A nanobody against thioredoxin domain-containing protein 17

An isoleucine sits in a helix near the C-terminus of thioredoxin domain-containing protein 17 from Bdelloidea, a nonpolar side chain in a stretch rich in aspartate and glutamate. The nanobody studied here is modelled against this surface.

Target sequence: MTSLVSIEGYEQLKKTLENYGKDKRIFILFSGAKDSQGHSWCPDCVLAEKPVEETVKSSLPSNGIFIECSVGNRASWKDPNCSFRTDPNLRLTNIPTLVEWGTTKRLTESQLLDTEMIKILFEED

Starting nanobody: QLQLVESGGGLVQAGGSMRLSCAASRNSRVLLMGWHRQAPGKQRELVAKIFVDDIKYADSVKGRFTISRDNTKNTVYLQMNSLKVEDTAVYYCAARYSKDGKTYWGQGTQVTVSS

This is the structural model for those sequences.
Amino acid sequence: MTSLVSIEGYEQLKKTLENYGKDKRIFILFSGAKDSQGHSWCPDCVLAEKPVEETVKSSLPSNGIFIECSVGNRASWKDPNCSFRTDPNLRLTNIPTLVEWGTTKRLTESQLLDTEMIKILFEED
Amino acid sequence: QLQLVESGGGLVQAGGSMRLSCAASRNSRVLLMGWHRQAPGKQRELVAKIFVDDIKYADSVKGRFTISRDNTKNTVYLQMNSLKVEDTAVYYCAARYSKDGKTYWGQGTQVTVSS
Repeated sequence: MTSLVSIEGYEQLKKTLENYGKDKRIFILFSGAKDSQGHSWCPDCVLAEKPVEETVKSSLPSNGIFIECSVGNRASWKDPNCSFRTDPNLRLTNIPTLVEWGTTKRLTESQLLDTEMIKILFEED
Repeated sequence: QLQLVESGGGLVQAGGSMRLSCAASRNSRVLLMGWHRQAPGKQRELVAKIFVDDIKYADSVKGRFTISRDNTKNTVYLQMNSLKVEDTAVYYCAARYSKDGKTYWGQGTQVTVSS
């Protein structure tokens, strides 16, 4: 359970990634910020919460780190200069997006409703 | 039950090219597809695999082989260029089936590279 990390925004993500060496597999779920009741402004992100959570619990690799990263509020995300969109190592165009950091493995939107796709992302090196 | 049908193997001279195809059963949703090979006296090894847009190659084939996928036909291809004698092997198609999460294998197709 120490493998699950929740962060807000691009600067926290950069700092958090500094904590892990090459022996770890890092998986990052990007989603819209949640309100005081815990609901993301992003409806597709809300739909993906349960399939992703269930698959993390059942299939995250033992050397895996799972990061939930908020991209901020809707206005910030829609700004084309948003760091999550412009960073050459991210270049996000959609949320929710789940990536394995340092690889080209990426699942977006409706793919994240499919627990078998999430399992493959976790299980295949 | 998932069925995989391979085609395209045969004899080719070193430096030549060959393309393998593998079609998965109609109405099947496959998530990960790829190619493995087994040379005489050796263990089966990964050649290339594709998952969504993520592609991986064995170091021995990088730059010479290209895997691609046509999701409308449930078909994966392996384009093999600059073939070497050491590429001689039985090539097996593999696919991970969405309904049971299991990997299924084709019957294999012989590729022989002559000097």

Every structure and binding effect described is a computational prediction, with no experiment behind it. Residues are numbered sequentially along each chain, without an antibody scheme.

The isoleucine is Ile120, which forms a nonpolar patch with the target's Leu107, Met117 and Leu121. The starting nanobody covers the patch with Leu31 and Phe51, while its Arg29, Lys49 and Arg96 pair with target Asp114, Glu124 and Glu123, respectively. Each variant makes swaps in the current lead, the best nanobody so far.

S98H replaces a CDR3 serine that only grazes target Glu116. The modelled interface deteriorates, and the swap is dropped. The variant cannot be placed reliably, so no contacts explain the loss.

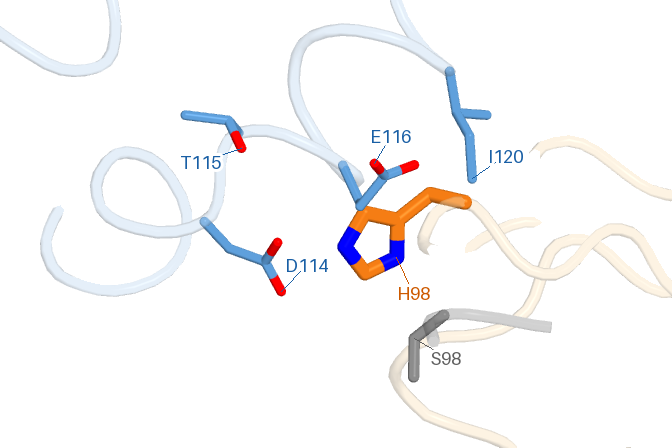
S98H overlaid on the earlier pose, with the old side chain gray, the new one orange, and target Asp114, Thr115, Glu116 and Ile120 blue. Each close-up shows one of several predicted models, with close polar atoms joined by dashes; the description keeps to bonds found in a majority of the models.

F51Y adds a hydroxyl to the CDR2 ring that rests on target Leu107, Met117, Ile120 and Leu121. The swap is predicted to be very damaging. No dependable pose emerges, plausibly because burying a hydroxyl among nonpolar side chains costs it its hydrogen bonds to water.

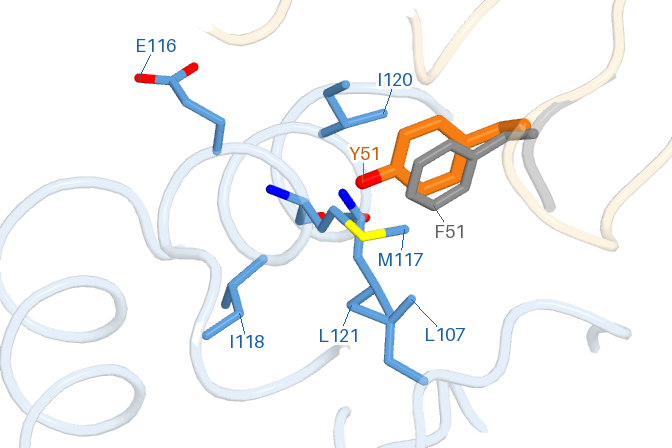
F51Y overlaid on the earlier pose, near target Leu107, Met117, Ile120 and Leu121.

L31I/I55L/R96E alters all three loops. Leu31 lies against target Glu116, Met117 and Ile120, Ile55 brushes Thr104, and Arg96 meets Ile120 and Glu123. By the model, this variant is far less likely to bind. Its placement is uncertain. Repulsion between the new glutamate and target Glu123 is a reasonable suspect, though the swaps cannot be separated.

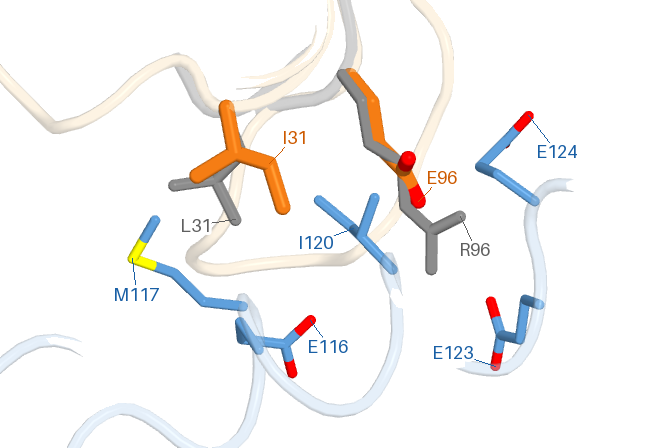
L31I/R96E overlaid on the earlier pose, near target Glu116, Met117, Ile120 and Glu123.

L32R changes a CDR1 leucine that leans on target Glu124. The modelled interface improves, and the variant becomes the current lead. Arg32 lies along target Ile120 and forms a salt bridge with Glu123, suggesting that a hydrocarbon stem with a positive tip suits the edge of the patch. Nanobody Arg96 also gains a bridge to Glu116. In exchange, the nanobody loses the Lys49 bridge to Glu124, the Phe51 contact with Leu121 and the Lys56 hydrogen bond to the Asp125 backbone, and its Asp54 now sits near the like-charged Asp125.

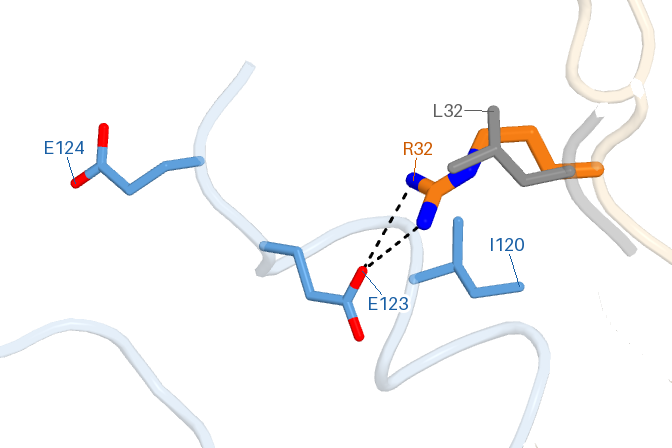
L32R with target Ile120, Glu123 and Glu124.

K49N shortens and neutralizes a CDR2 lysine that now only skims target Glu124 and Asp125. The swap is predicted to be damaging and is not kept. Asn49 makes no steady contact, although nanobody Lys56 settles against Asp125. The lysine may help through longer-range attraction to the acidic tail.

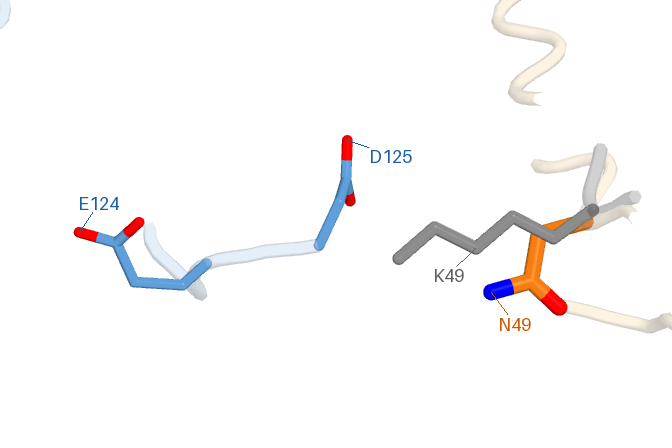
K49N with target Glu124 and Asp125.

S98H returns, now alongside Arg32, with the serine lightly touching target Asp114 and Glu116. The variant is more likely to bind, by the model, and becomes the current lead. His98 hydrogen-bonds to Asp114 and rests on Glu116, which loses its bridge to nanobody Arg96. Given the earlier result, the rearrangement around Arg32 probably lets the histidine reach these partners.

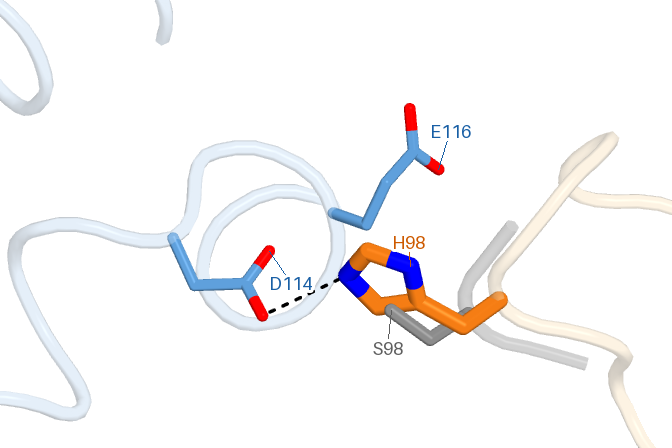
S98H with target Asp114 and Glu116.

R29T/D54L/G101A replaces the CDR1 arginine paired with target Asp114, the CDR2 aspartate that hydrogen-bonds to Thr104 and touches Lys105, and a CDR3 glycine grazing Glu116. The modelled interface deteriorates sharply, leaving no trustworthy pose. Loss of the salt bridge and of the hydrogen bond may both contribute.

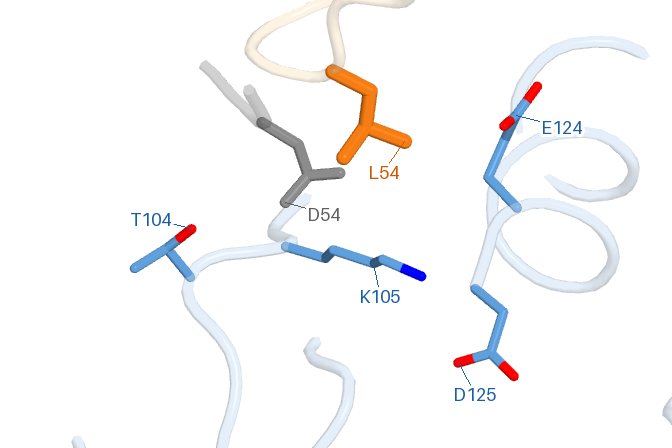
D54L with target Thr104, Lys105, Glu124 and Asp125.

R32E/R96N/G101N changes both arginines that meet target Ile120 and Glu123, along with the glycine near Glu116. The combination is predicted to be severely damaging. No convincing complex results, probably because two positive charges disappear and a negative one arrives opposite an acidic surface.

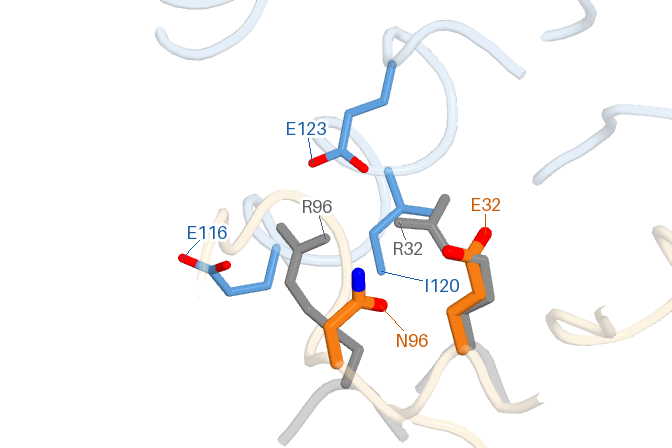
R32E/R96N overlaid on the earlier pose, near target Glu116, Ile120 and Glu123.

D53P replaces a CDR2 aspartate in marginal contact with target Thr104. By the model, binding becomes far less likely. The pose is unresolved, and so faint a contact explains little. Proline restricts the backbone and may distort the loop carrying Phe51.

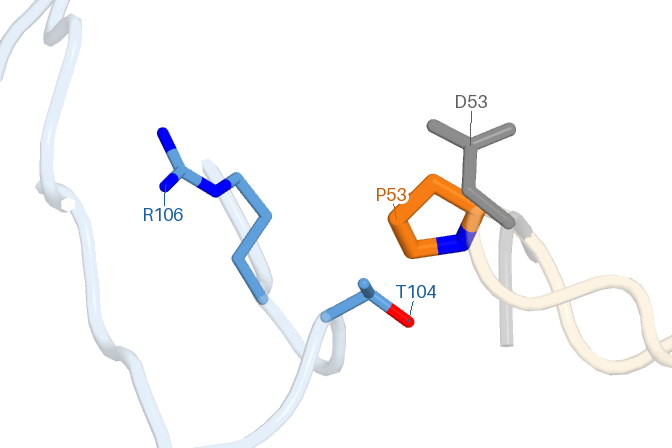
D53P with target Thr104 and Arg106.

R32E/D53E/H98S reverses the charge facing target Ile120 and Glu123, lengthens the aspartate near Thr104, and removes the histidine on Asp114 and Glu116. The modelled interface deteriorates greatly, with no settled pose. Repulsion from Glu123 and loss of the histidine's hydrogen bond are both plausible causes.

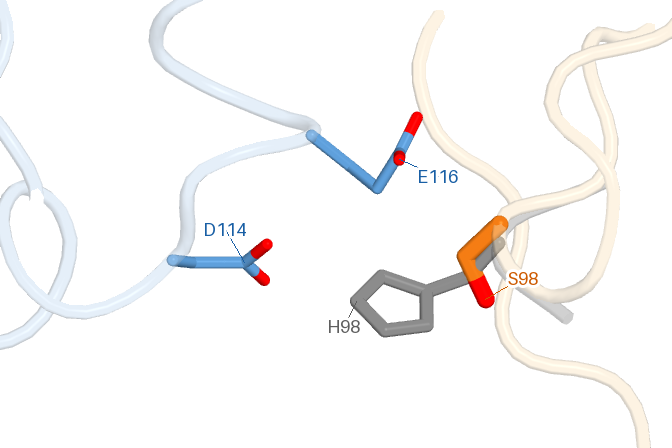
H98S overlaid on the earlier pose, near target Asp114 and Glu116.

R32N/D53T/D54F exchanges the arginine on target Ile120 and Glu123 and both aspartates near Thr104. Together the swaps are predicted to be highly damaging. New contacts cannot be assigned. Losing the Arg32 bridge may matter, but the phenylalanine's own effect is unknown.

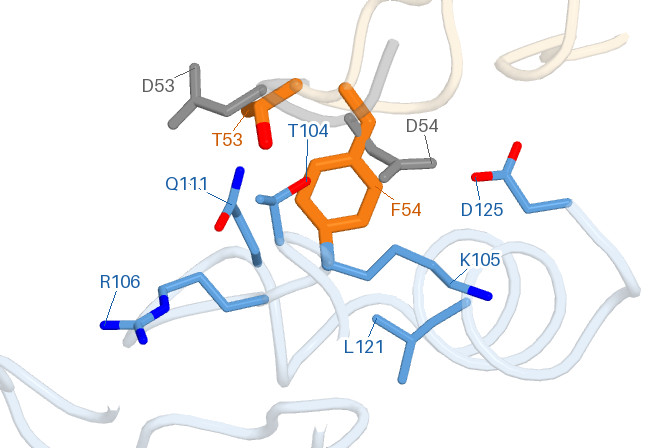
D53T/D54F with target Thr104, Lys105, Arg106 and Leu121.

R29K keeps a positive charge at the position paired with target Asp114. The variant is much less likely to bind, by the model, and has no reliable placement. In this background, the pairing may depend on arginine's longer reach and broader hydrogen-bonding group.

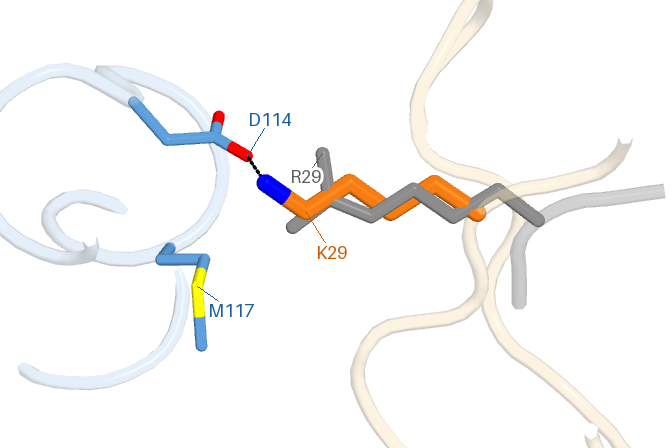
R29K with target Asp114 and Met117.

L31N puts an amide in place of the CDR1 leucine lying on target Glu116 and Ile120. A large deterioration of the modelled interface follows. The pose is uncertain, but a polar group presumably makes a poor cover for Ile120.

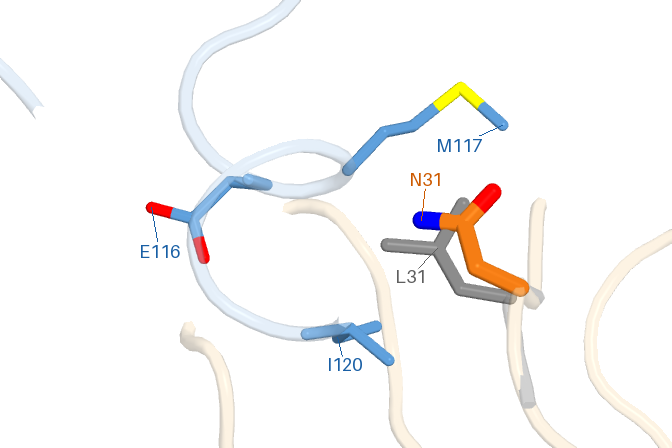
L31N overlaid on the earlier pose, near target Glu116, Met117 and Ile120.

R29E/L31I/G101H reverses the charge paired with target Asp114, reshapes the leucine on Glu116 and Ile120, and enlarges the glycine near Glu116. The set is predicted to be very damaging and yields no firm pose. Repulsion from Asp114 is a likely contributor, although no swap is isolated.

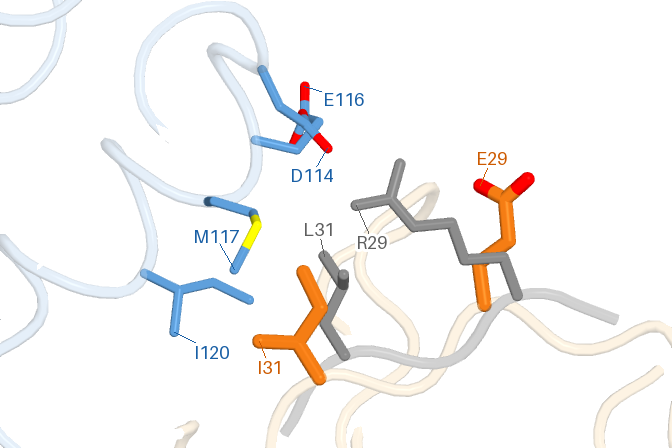
R29E/L31I with target Asp114, Glu116, Met117 and Ile120.

R29K/V52L/D54W changes the arginine paired with target Asp114, a CDR2 valine skimming Arg106, Leu107, Gln111 and Met117, and the aspartate on Thr104 and Lys105. The modelled interface improves, and all three swaps enter the current lead. Lys29 keeps the salt bridge and Leu52 remains peripheral, while Trp54 spreads across target Lys105, Arg106, Leu107, Ile120 and Leu121. Elsewhere in the nanobody, Leu31 regains Met117, Arg96 bridges to Glu116 again, His98 adds packing against Asp114, and Phe51 gives up Leu107. Broader nonpolar coverage and relief of repulsion from target Asp125 may offset a lysine that is damaging alone, but the gain belongs to the combination.

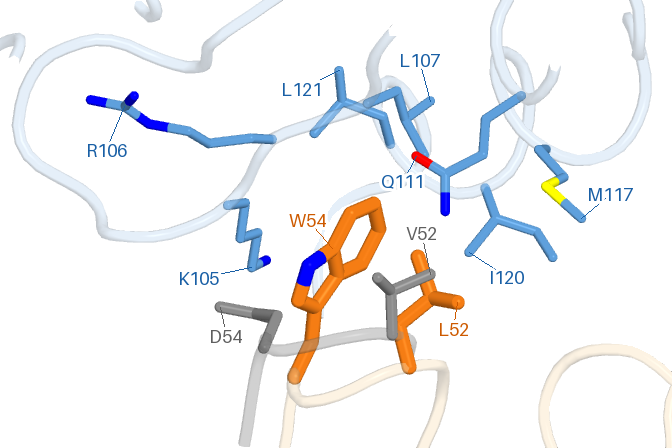
V52L/D54W with target Lys105, Arg106, Leu107, Gln111, Ile120 and Leu121.

W54D/H98S/K99E removes the tryptophan spanning the nonpolar patch and the histidine on target Asp114 and Glu116, and reverses the charge of a CDR3 lysine with no steady partner. By the model, the variant is far less likely to bind, and it is discarded. Its pose is unclear. Lost packing and added negative charge probably both count against it.

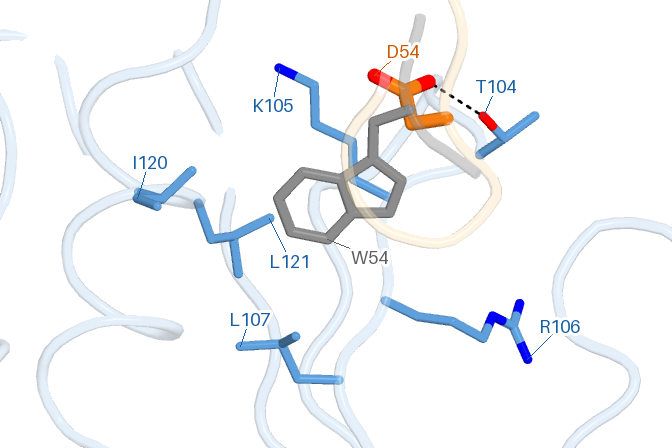
W54D with target Thr104, Lys105, Arg106, Leu107, Ile120 and Leu121.

The best design overall carries R29K/L32R/V52L/D54W/S98H. Its interface is modelled with confidence, and it is predicted to be far more likely to bind than the starting nanobody.

Final sequence: QLQLVESGGGLVQAGGSMRLSCAASRNSKVLRMGWHRQAPGKQRELVAKIFLDWIKYADSVKGRFTISRDNTKNTVYLQMNSLKVEDTAVYYCAARYHKDGKTYWGQGTQVTVSS

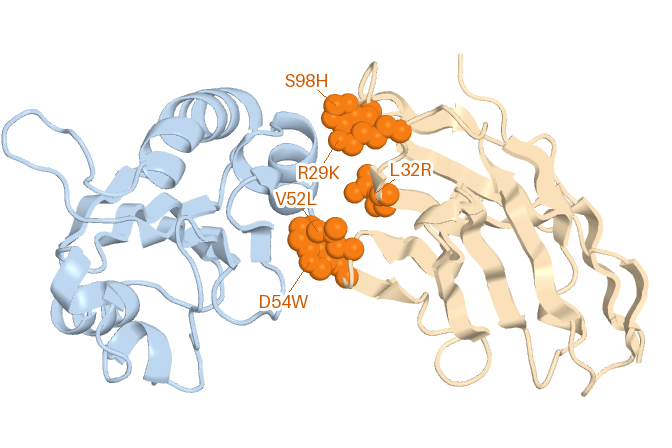
The whole final complex, with the target pale blue, the nanobody pale orange, and side chains that differ from the start as orange spheres.

The predictions favor a binder with a nonpolar center and a largely positive rim. At the center, nanobody Leu31 and Phe51 cover target Met117 and Ile120, and a large aromatic, Trp54, extends the cover to Leu107 and Leu121. At the rim, Arg32 and Arg96 lie on Ile120 while pairing with Glu123, a basic residue at position 29 meets Asp114, and His98 engages Asp114 and Glu116. His98 and Lys29 depend on context: the first is favored only in designs containing Arg32, and the second is tolerated only alongside Leu52 and Trp54. The predictions argue against polar groups at positions 31 and 51, proline at 53 and asparagine in place of Lys49. On the evidence of combined swaps, they also disfavor acidic residues at 29, 32 and 96, where the binder faces the target's own carboxylates.